# In silico affinity maturation of an antibody Fv against a DUF982 domain-containing protein

The target is a DUF982 domain-containing protein from Hyphomicrobiales.

Target sequence: MNDRLWSEAVIIEAPGRQLRVESTRDAEICLRRYWPLKDGRALNLAREACQRALSGSASPDSARRAFVEAAREAEFEIRSWS

Starting antibody, heavy chain (HC) and light chain (LC), each numbered sequentially: VH: QVQLQESGPGLVKPSETLSLTCTVSGGSISSSNYLWGWIRQPPGKGLEWIGSISYSGSTNYNPSLKSRVTISVDTSKNQFSLKMNSMTAADTAVYYCARQGVLITISSGKFSPGEADYWGQGTLVTVSS VL: QSALTQPPSVSGAPGQRVAISCTGSSANIGGGSGVHWYQQLPRTAPKLLIYGNNKRPSGVPDRFSGSQSGTSASLVITGLQPEDEADYFCQSLDFSTDAAVFGTGTKVTVL

Co-folded model of the target and the binder:
Amino acid sequence: MNDRLWSEAVIIEAPGRQLRVESTRDAEICLRRYWPLKDGRALNLAREACQRALSGSASPDSARRAFVEAAREAEFEIRSWS
Amino acid sequence: QVQLQESGPGLVKPSETLSLTCTVSGGSISSSNYLWGWIRQPPGKGLEWIGSISYSGSTNYNPSLKSRVTISVDTSKNQFSLKMNSMTAADTAVYYCARQGVLITISSGKFSPGEADYWGQGTLVTVSS
Amino acid sequence: QSALTQPPSVSGAPGQRVAISCTGSSANIGGGSGVHWYQQLPRTAPKLLIYGNNKRPSGVPDRFSGSQSGTSASLVITGLQPEDEADYFCQSLDFSTDAAVFGTGTKVTVL
């Protein structure tokens, strides 16, 4: 499993807390353990993108982009800026 | 509405240990959504975060104070406490307890302090012989 | 303590606009957890004024607004009123030390 730091971390705001996500493995944990939705198009695409990146068949940044879209679908606020 | 109240001695001798307690009312200290923090302000000066504790006892401290600070929580009493060893005149300040938001770093499970949305009134602690 | 830099004082006449800068680094403000602002009236505890860069808690007038760009943040007060005369502090998480860090503080004077 390939797990490298993303070029830029993502901070998402859930009710009552913020979650700092720095890698594809962190994103996979969020999508599995901390996710308010049980289903969703962007959620399913993000889970697939994380698995492909962890297996080395896709870039970590592609998993990051998919995770951000899943977070938007779930109505998290995203506090990433550079 | 959540309220916080500091209690403890207002005078501490040099080299002695400060011990303060914060009592939380109108809400439970046992929430995973918050950290419980200590912040101080020397007279006429700025704010300095001392440290924070989760309901489960996980702590985070200001690196400059870490060697002499212990924060603890007693969920059965809805209280958290500050102990600061080796007090000097430079430690004279108003000490505030506060409720803080939390940031969770997924890779480590670490809780980090956020915004302080409720503050106690503060208690002046003077270090003098 | 690593402190965020604020101007020591700013002033304005009633009705005017003042802005308070808060300058940090990529390790704190630039880390994206959000910048928080506190108002401290004389002889009182600080009060949360803005959180997460630009959000107002219930009861805070909309003449207070905040923003963040890069490694800096700003608090803006429009329609300045006499009761706004206070000290203002910014705060961020510093990711290198995992510590909350406050700004140096700004005294706002209403002329």
């Amino acid at each position: 499993m390939n797990d490298r730091l993303w070029s830029e971390a993502v901070i998402i705001e859930a009710p009552g807390r913020q979650l700092r996500v720095e890698s594809t493995r962190d994103a996979e944990i969020c999508l599995r353990r901390y996710w308010p939705l049980k289903d969703g198009r962007a959620l399913n695409l993000a889970r697939e993108a994380c698995q492909r990146a962890l297996s080395g068949s896709a870039s970590p940044d592609s998993a990051r982009r998919a995770f951000v879209e899943a977070a938007r679908e779930a109505e998290f606020e995203i506090r990433s800026w550079s | 509405q959540v309220q916080l109240q500091e209690s403890g001695p207002g005078l501490v001798k040099p080299s002695e240990t400060l011990s303060l307690t914060c009592t939380v009312s109108g809400g439970s200290i046992s929430s995973s959504n918050y950290l419980w923090g200590w912040i101080r302000q020397p007279p006429g000066k700025g704010l300095e975060w001392i440290g924070s504790i989760s309901y489960s006892g996980s702590t985070n401290y200001n690196p400059s104070l870490k060697s002499r600070v212990t924060i603890s929580v007693d969920t059965s009493k809805n209280q958290f406490s500050l102990k600061m060893n080796s007090m000097t005149a430079a430690d004279t300040a108003v000490y505030y307890c506060a409720r803080q938001g939390v940031l969770i770093t997924i890779s480590s499970g670490k809780f980090s302090p956020g915004e302080a949305d409720y503050w106690g009134q503060g208690t002046l602690v003077t270090v003098s012989s | 303590q690593s402190a965020l830099t604020q101007p020591p004082s700013v002033s304005g006449a009633p009705g005017q606009r003042v802005a308070i800068s808060c300058t940090g680094s990529s390790a704190n403000i630039g880390g994206g957890s959000g910048v928080h602002w506190y108002q401290q009236l004389p002889r009182t505890a600080p009060k949360l004024l803005i959180y997460g860069n630009n959000k107002r808690p219930s009861g805070v007038p909309d003449r207070f607004s905040g923003s963040q760009s890069g490694t800096s943040a700003s608090l803006v007060i429009t329609g300045l009123q006499p009761e706004d005369e206070a000290d203002y502090f910014c705060q961020s998480l510093d990711f290198s030390t995992d510590a909350a860090v406050f700004g140096t503080g700004t005294k706002v004077t209403v002329l």

Every structure and every verdict on binding below is computed from a model of the interface; none is a laboratory measurement.

## The light-chain loop CDR-L1

The first design carries one substitution, LC G32Y, in CDR-L1. It is predicted to be neutral, so the parent stays as it is. Gly32 has no side chain and makes only marginal contact with target residues Ile11 and Arg79. Tyr32 instead lays its ring against target Trp81. Aromatic residues often suit each other, but here the new contact seems to be offset by something the contacts do not show.

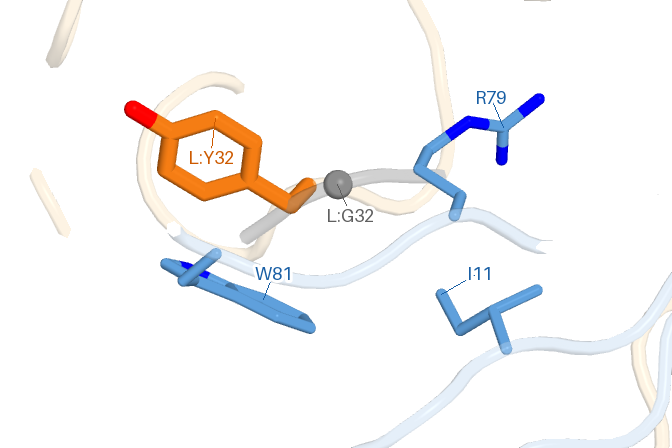
LC G32Y, with the old side chain in gray, the new one in orange and target residues Ile11, Arg79 and Trp81 in blue. Dashes in these pictures mark polar contacts in a single prediction; the text goes by what most predictions agree on, which may be fewer bonds.

## The heavy-chain loops CDR-H1 and CDR-H3

The next design pairs HC S32E in CDR-H1 with HC S107D in CDR-H3. Together they are predicted to be strongly deleterious, and the parent is kept. In the parent, Ser32 lies near target Arg17 with little contact, while Ser107 hydrogen-bonds to target Glu22 and, through its backbone, to Asp26. The model cannot place the variant's interface with confidence. A likely problem is that Asp107 brings negative charge to a spot already holding two target acids. Glu32 might have suited Arg17, but the pair was never separated.

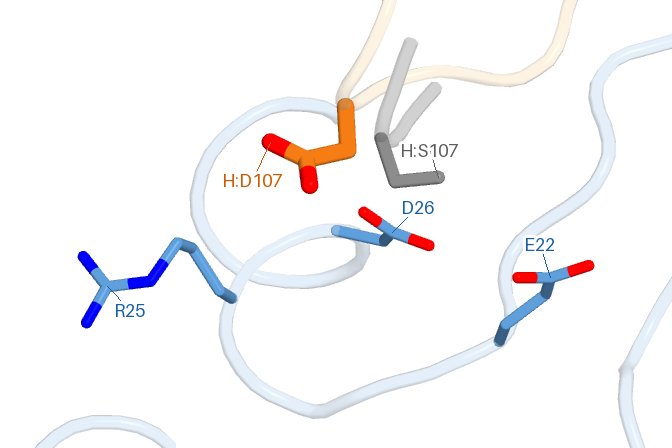
HC S107D beside target residues Glu22, Arg25 and Asp26.

HC I106D in CDR-H3 is then combined with LC G32M in CDR-L1. This pair, too, is predicted to be strongly deleterious, leaving the parent unchanged. Ile106 is buried against target Leu19, Asp26, Ile29, Cys30 and Tyr34, and its backbone pairs with that of Arg20. No reliable interface is modelled for the variant. Putting a charged Asp into a largely greasy pocket, close to target Asp26, is a plausible cause, though Met32 may contribute.

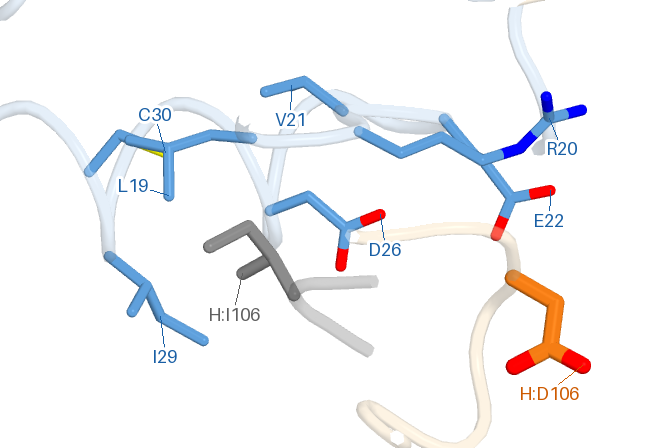
HC I106D, laid onto the earlier design's pose, with target residues Leu19, Arg20, Val21, Glu22, Asp26, Ile29 and Cys30.

Two CDR-H3 substitutions, HC V102I and HC G114T, come next. The pair is predicted to be strongly beneficial, and this design becomes the new parent. Residue 102 keeps its backbone pairing with target Gln18, although its side-chain contact with Arg17 is no longer seen. Thr114 comes just within reach of Gln18, where Gly114 had no steady contact. On the light chain, the backbone of Gly32 now hydrogen-bonds to target Arg79, while that of Ser33 gives up its bond to Gln18. These modest shifts do not explain so large a gain, and the credit cannot be divided between the two substitutions.

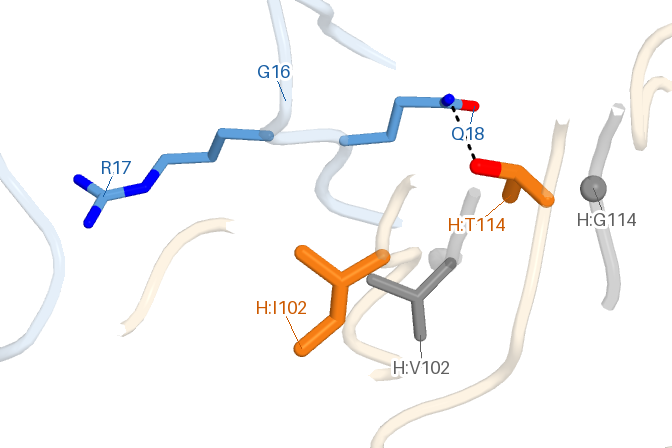
HC V102I and G114T near target residues Gly16, Arg17 and Gln18.

Position 106 returns with HC I106T, joined by HC E115T, also in CDR-H3. The result is predicted to be strongly deleterious, and the parent holds. Ile106 still fills its pocket against target Asp26, Ile29 and Cys30, with Tyr34 alongside; Glu115 has only slight contact with Gln18. Again the model gives no dependable interface. Thr is smaller and more polar than Ile, so it probably fills the pocket less well, but the loss of Glu115 is not ruled out.

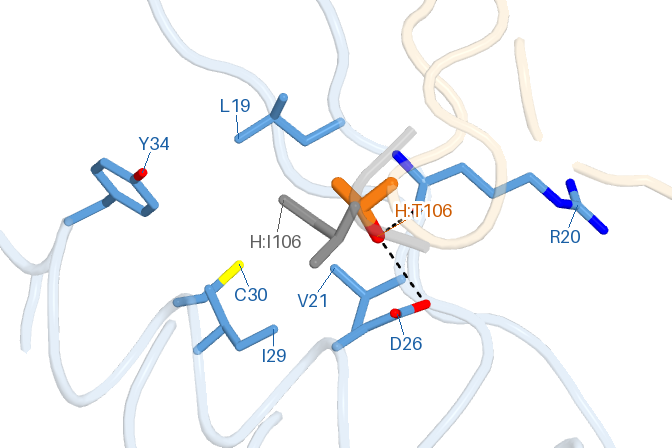
HC I106T with target residues Leu19, Arg20, Val21, Asp26, Ile29, Cys30 and Tyr34.

One residue along from position 102, HC L103Y is tested together with LC G32W. The pair is predicted to be deleterious, and the parent is retained. Leu103 rests against target Gln18; Tyr103 keeps that contact, reaches Arg20 as well and hydrogen-bonds to it. Trp32 covers target Trp81. Yet contacts disappear elsewhere: HC Asn33 leaves Gly16, LC Gln68 leaves Trp81 and LC Phe95 leaves Arg20. The larger side chains may gain their contacts at the expense of these neighbors.

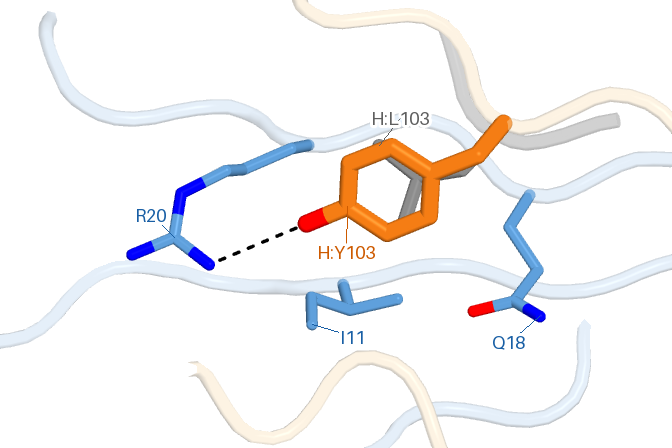
HC L103Y with target residues Ile11, Gln18 and Arg20.

## CDR-L3 facing Arg20

LC F95Q is a single substitution in CDR-L3. It is predicted to be deleterious, so Phe95 stays in the parent. Phe95 lays its aromatic ring against target Arg20. Gln95 replaces that contact with a hydrogen bond to the same arginine, and HC Leu103 picks up contact with target Leu19. The likeliest reading is that one polar bond does not repay the loss of the broad aromatic surface.

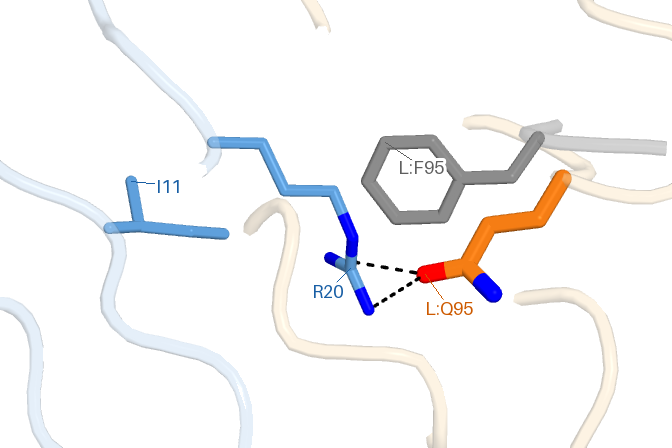
LC F95Q with target residues Ile11 and Arg20.

## CDR-H3 beside Gln18 and Arg20

HC L103R puts a positive charge in CDR-H3. On its own it is predicted to be deleterious, and the parent goes forward unaltered. Arg103 hydrogen-bonds to target Gln18 and touches both Gln18 and Arg20, so it makes more local contacts than Leu103 did. It also sits close to Arg20 with the same charge, and that repulsion probably contributes to the cost. HC Asn33 loses its contact with Gly16, and LC Gln68 its contact with Trp81.

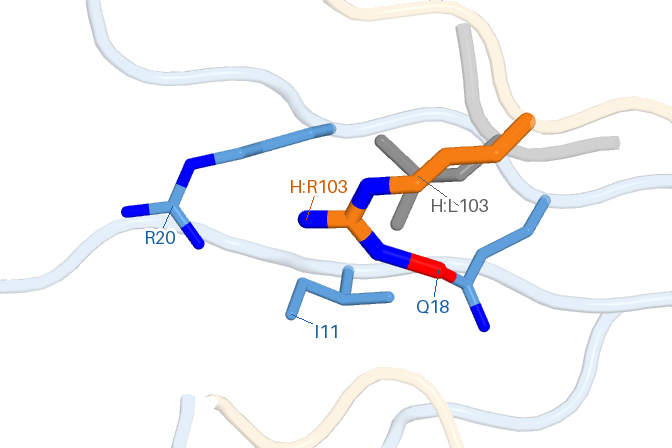
HC L103R with target residues Ile11, Gln18 and Arg20.

HC L103W is paired with HC S107D, both in CDR-H3. The design is predicted to be strongly deleterious and is not carried forward. The parent has Leu103 against target Gln18 and Ser107 hydrogen-bonded to Glu22; the variant has no interface the model can settle on. Asp107 once more sets a negative charge near target Glu22, a likely penalty. Whether the bulk of Trp103 adds to it cannot be told from this pair.

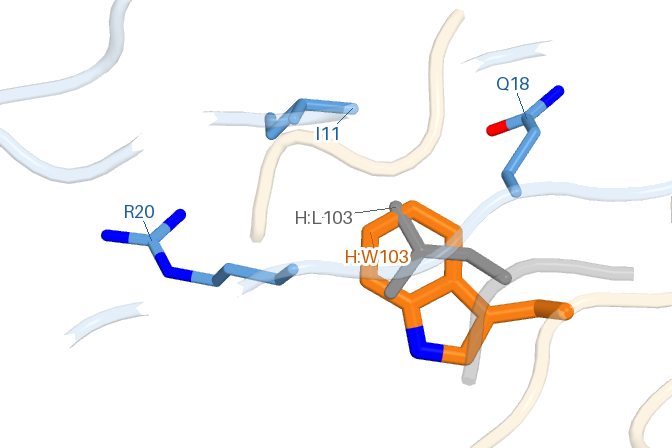
HC L103W with target residues Ile11, Gln18 and Arg20.

## CDR-L1 and CDR-L2 around Arg79

Two light-chain substitutions, G34W in CDR-L1 and N53Y in CDR-L2, are made together. They are predicted to be strongly deleterious, and the parent survives. Trp34 gains contact with target Glu13 and Arg79, where Gly34 had almost none. Tyr53 gives up the slight contact that Asn53 had with Arg79 and Ser80. Meanwhile the backbones of Gly32 and Ser33 both lose their hydrogen bonds to Arg79. Bulk at position 34 may disturb this loop, although Tyr53 could share the blame.

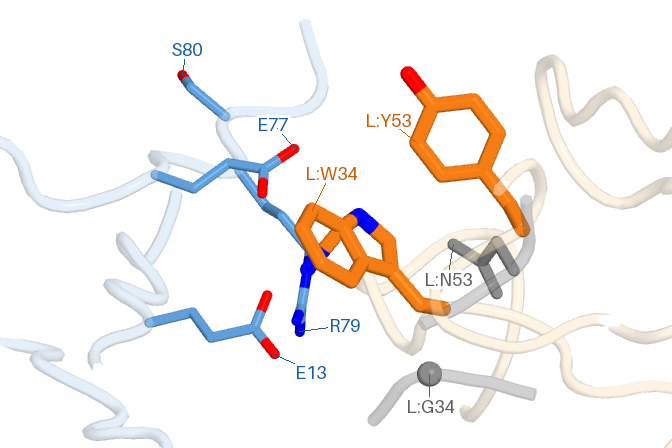
LC G34W and N53Y with target residues Glu13, Glu77, Arg79 and Ser80.

## The CDR-H3 strand along Arg17 to Arg20

HC I104E introduces an acid in the middle of CDR-H3. Alone, it is predicted to be beneficial, and the design becomes the new parent. Ile104 touches target Leu19 while its backbone pairs with those of Gln18 and Arg20. Glu104 keeps all of this and adds a salt bridge to target Arg17, a natural match of opposite charges that probably accounts for the gain. HC Ile102 and Phe111 now also rest against Arg17.

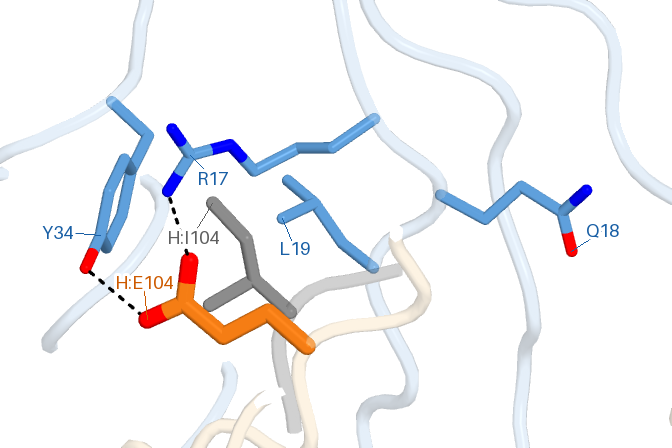
HC I104E with target residues Arg17, Gln18, Leu19 and Tyr34.

HC L103V is next, together with LC G31V in CDR-L1. The two are predicted to be strongly deleterious, and the parent remains. Leu103 now spans target Gln18 and Arg20, whereas the shorter Val103 reaches only Gln18. Val31 adds a little contact with Arg20 to the slight touches Gly31 already had with Ile11 and Trp81. LC Lys55 also loses its salt bridge to Glu13 and ends up near Arg79, which has the same charge. The smaller side chain at 103 is a reasonable suspect, but not a proven one.

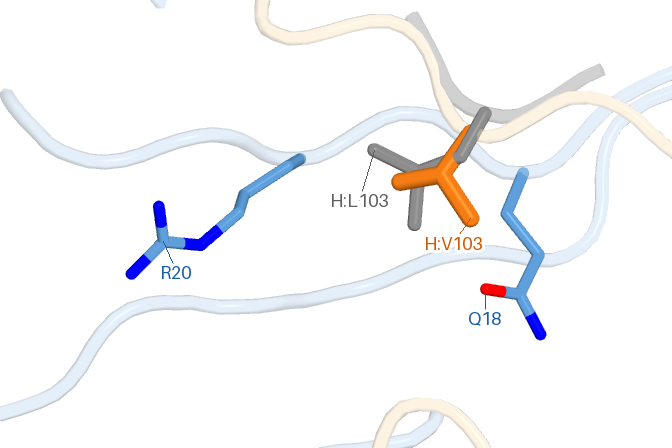
HC L103V with target residues Gln18 and Arg20.

HC L103D then tests an acid at the same position. It is predicted to be strongly deleterious even as a lone substitution, and Leu103 is kept. Asp103 touches target Gln18 and Arg20, hydrogen-bonds to Gln18 and forms a salt bridge with Arg20. On paper this looks like an improvement. The one listed loss is the salt bridge from LC Lys55 to Glu13, which hardly seems enough to explain the size of the drop.

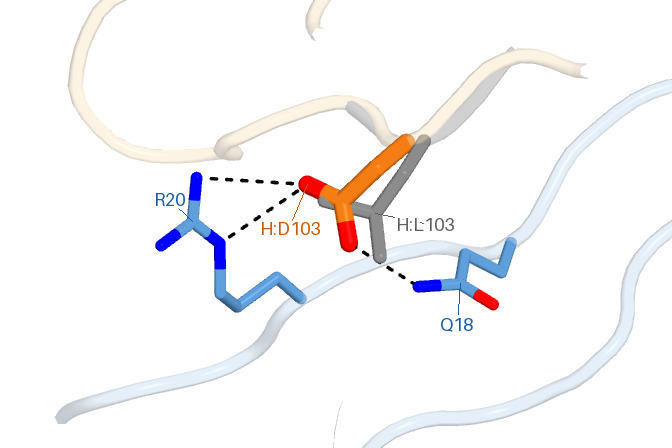
HC L103D with target residues Gln18 and Arg20.

## CDR-L1 and CDR-H3 together

LC G34R places a long, positively charged side chain in CDR-L1. The substitution is predicted to be deleterious, and the parent is unchanged. Arg34 forms a salt bridge with target Glu13, but LC Lys55 loses its own bridge to that residue, so one replaces the other. Arg34 also lies against Arg79, where like charges repel. The backbone bond from LC Gly30 to target Trp81 is lost too. The exchange probably brings no net gain in charge pairing.

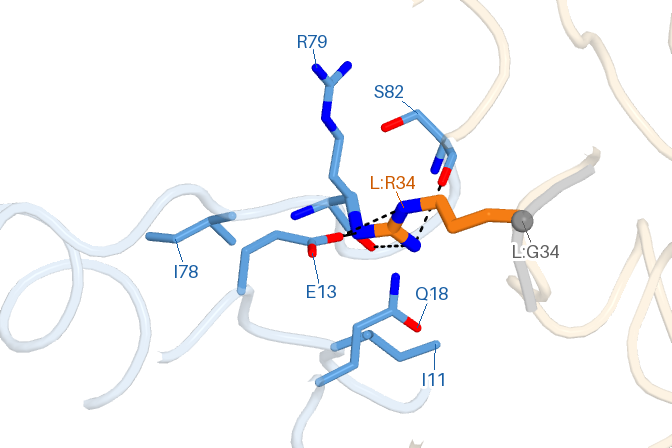
LC G34R with target residues Ile11, Glu13, Gln18, Ile78, Arg79 and Ser82.

HC L103Y is now made without a partner. By itself it is predicted to be strongly deleterious, and the parent is kept. Tyr103 holds on to target Gln18 and Arg20, adds Ile11 and hydrogen-bonds to Arg20. Against that, the backbone bond from LC Gly30 to Trp81 goes, and LC Lys55 moves close to the like-charged Arg79. The contacts do not account for so large a loss, but the result shows that Tyr is unfavorable here without any help from a second substitution.

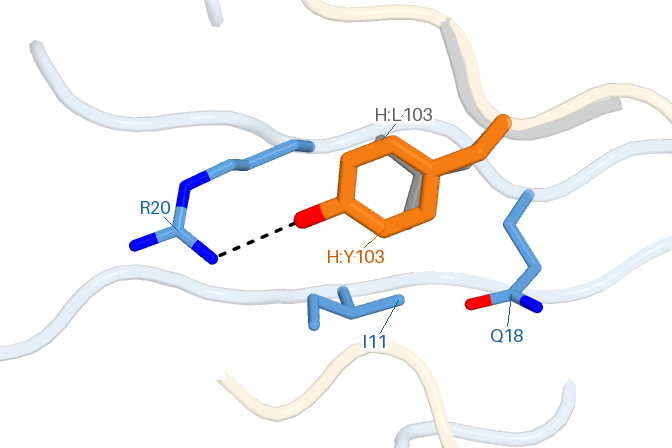
HC L103Y, as a single substitution, with target residues Ile11, Gln18 and Arg20.

HC I106L is combined with LC G34A. The pair is predicted to be deleterious, and the parent stays in place. Leu106 keeps its backbone pairing with target Arg20 and its contact with Asp26 and Cys30, but loses Leu19 and Ile29. Leu and Ile are equal in size yet branch differently, so the fit may suffer. Ala34 gains contact with Arg79, while the backbone bond from LC Ser33 to Arg79 and the bridge from Lys55 to Glu13 are lost. Either substitution could be responsible.

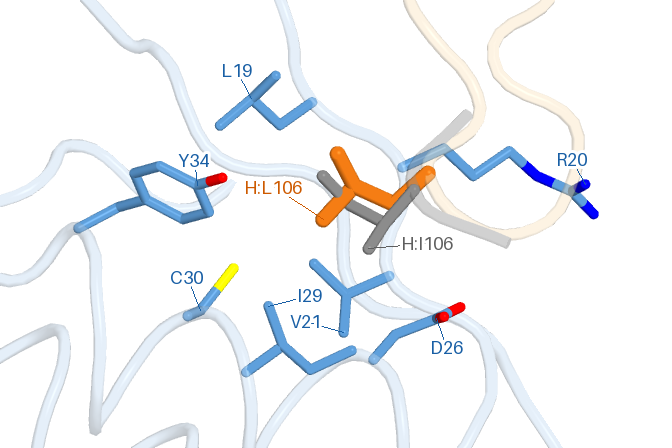
HC I106L with target residues Leu19, Arg20, Val21, Asp26, Ile29, Cys30 and Tyr34.

HC T114D in CDR-H3 is joined by LC S33K in CDR-L1. Together they are predicted to be strongly deleterious, and the parent is retained. Asp114 has the same slight contact with target Gln18 as Thr114. Lys33 hydrogen-bonds to Gln18, but the backbone bond that Ser33 made to Arg79 is gone, as is the one from LC Gly30 to Trp81. Extra positive charge near Arg79 may be part of the cost, though the pair leaves this open.

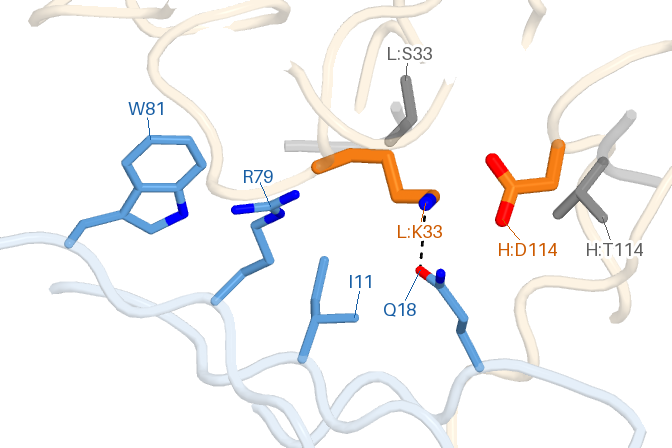
LC S33K and HC T114D with target residues Ile11, Gln18, Arg79 and Trp81.

## The best design

The best design overall carries HC V102I, I104E and G114T: VH: QVQLQESGPGLVKPSETLSLTCTVSGGSISSSNYLWGWIRQPPGKGLEWIGSISYSGSTNYNPSLKSRVTISVDTSKNQFSLKMNSMTAADTAVYYCARQGILETISSGKFSPTEADYWGQGTLVTVSS VL: QSALTQPPSVSGAPGQRVAISCTGSSANIGGGSGVHWYQQLPRTAPKLLIYGNNKRPSGVPDRFSGSQSGTSASLVITGLQPEDEADYFCQSLDFSTDAAVFGTGTKVTVL

Relative to the starting antibody, it is predicted to be strongly beneficial, with a confidently modelled interface.

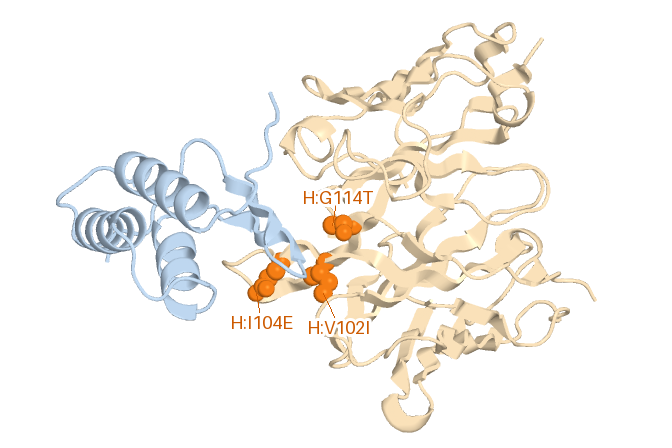
The whole final complex, with the target in pale blue, the binder in pale orange and the side chains that differ from the start as orange spheres.

## What this target wants from a binder

The predictions favor a CDR-H3 that runs along target residues Arg17 to Arg20, held by backbone pairing from HC positions 102, 104 and 106. Position 104 has the clearest lesson: an acid there can bridge to Arg17 without giving up the pairing. Ile102 and Thr114 are favored as a pair, with their separate shares unknown.

Position 106 appears to need a greasy side chain that fills the pocket around Leu19, Ile29 and Cys30. Asp, Thr and Leu all fared worse there, though each came with a second substitution. Position 103 favors Leu. Arg, Asp and Tyr each fail alone, even with added contacts to Arg20, so more contacts do not guarantee a better prediction. Ser107 is best left alone, since both designs with Asp beside Glu22 fared badly, again in company.

On the light chain, Phe95 should keep its aromatic face on Arg20, and Lys55 its salt bridges to Glu13 and Glu77. CDR-L1 works largely through its backbone, reaching Arg79 and Trp81. Gly34 is best kept small: Arg fails there alone, and Trp and Ala fail in pairs. Gly32 tolerates Tyr without benefit. Above all, the predictions advise against adding positive charge near Arg20 or Arg79, or negative charge near Glu22 and Asp26.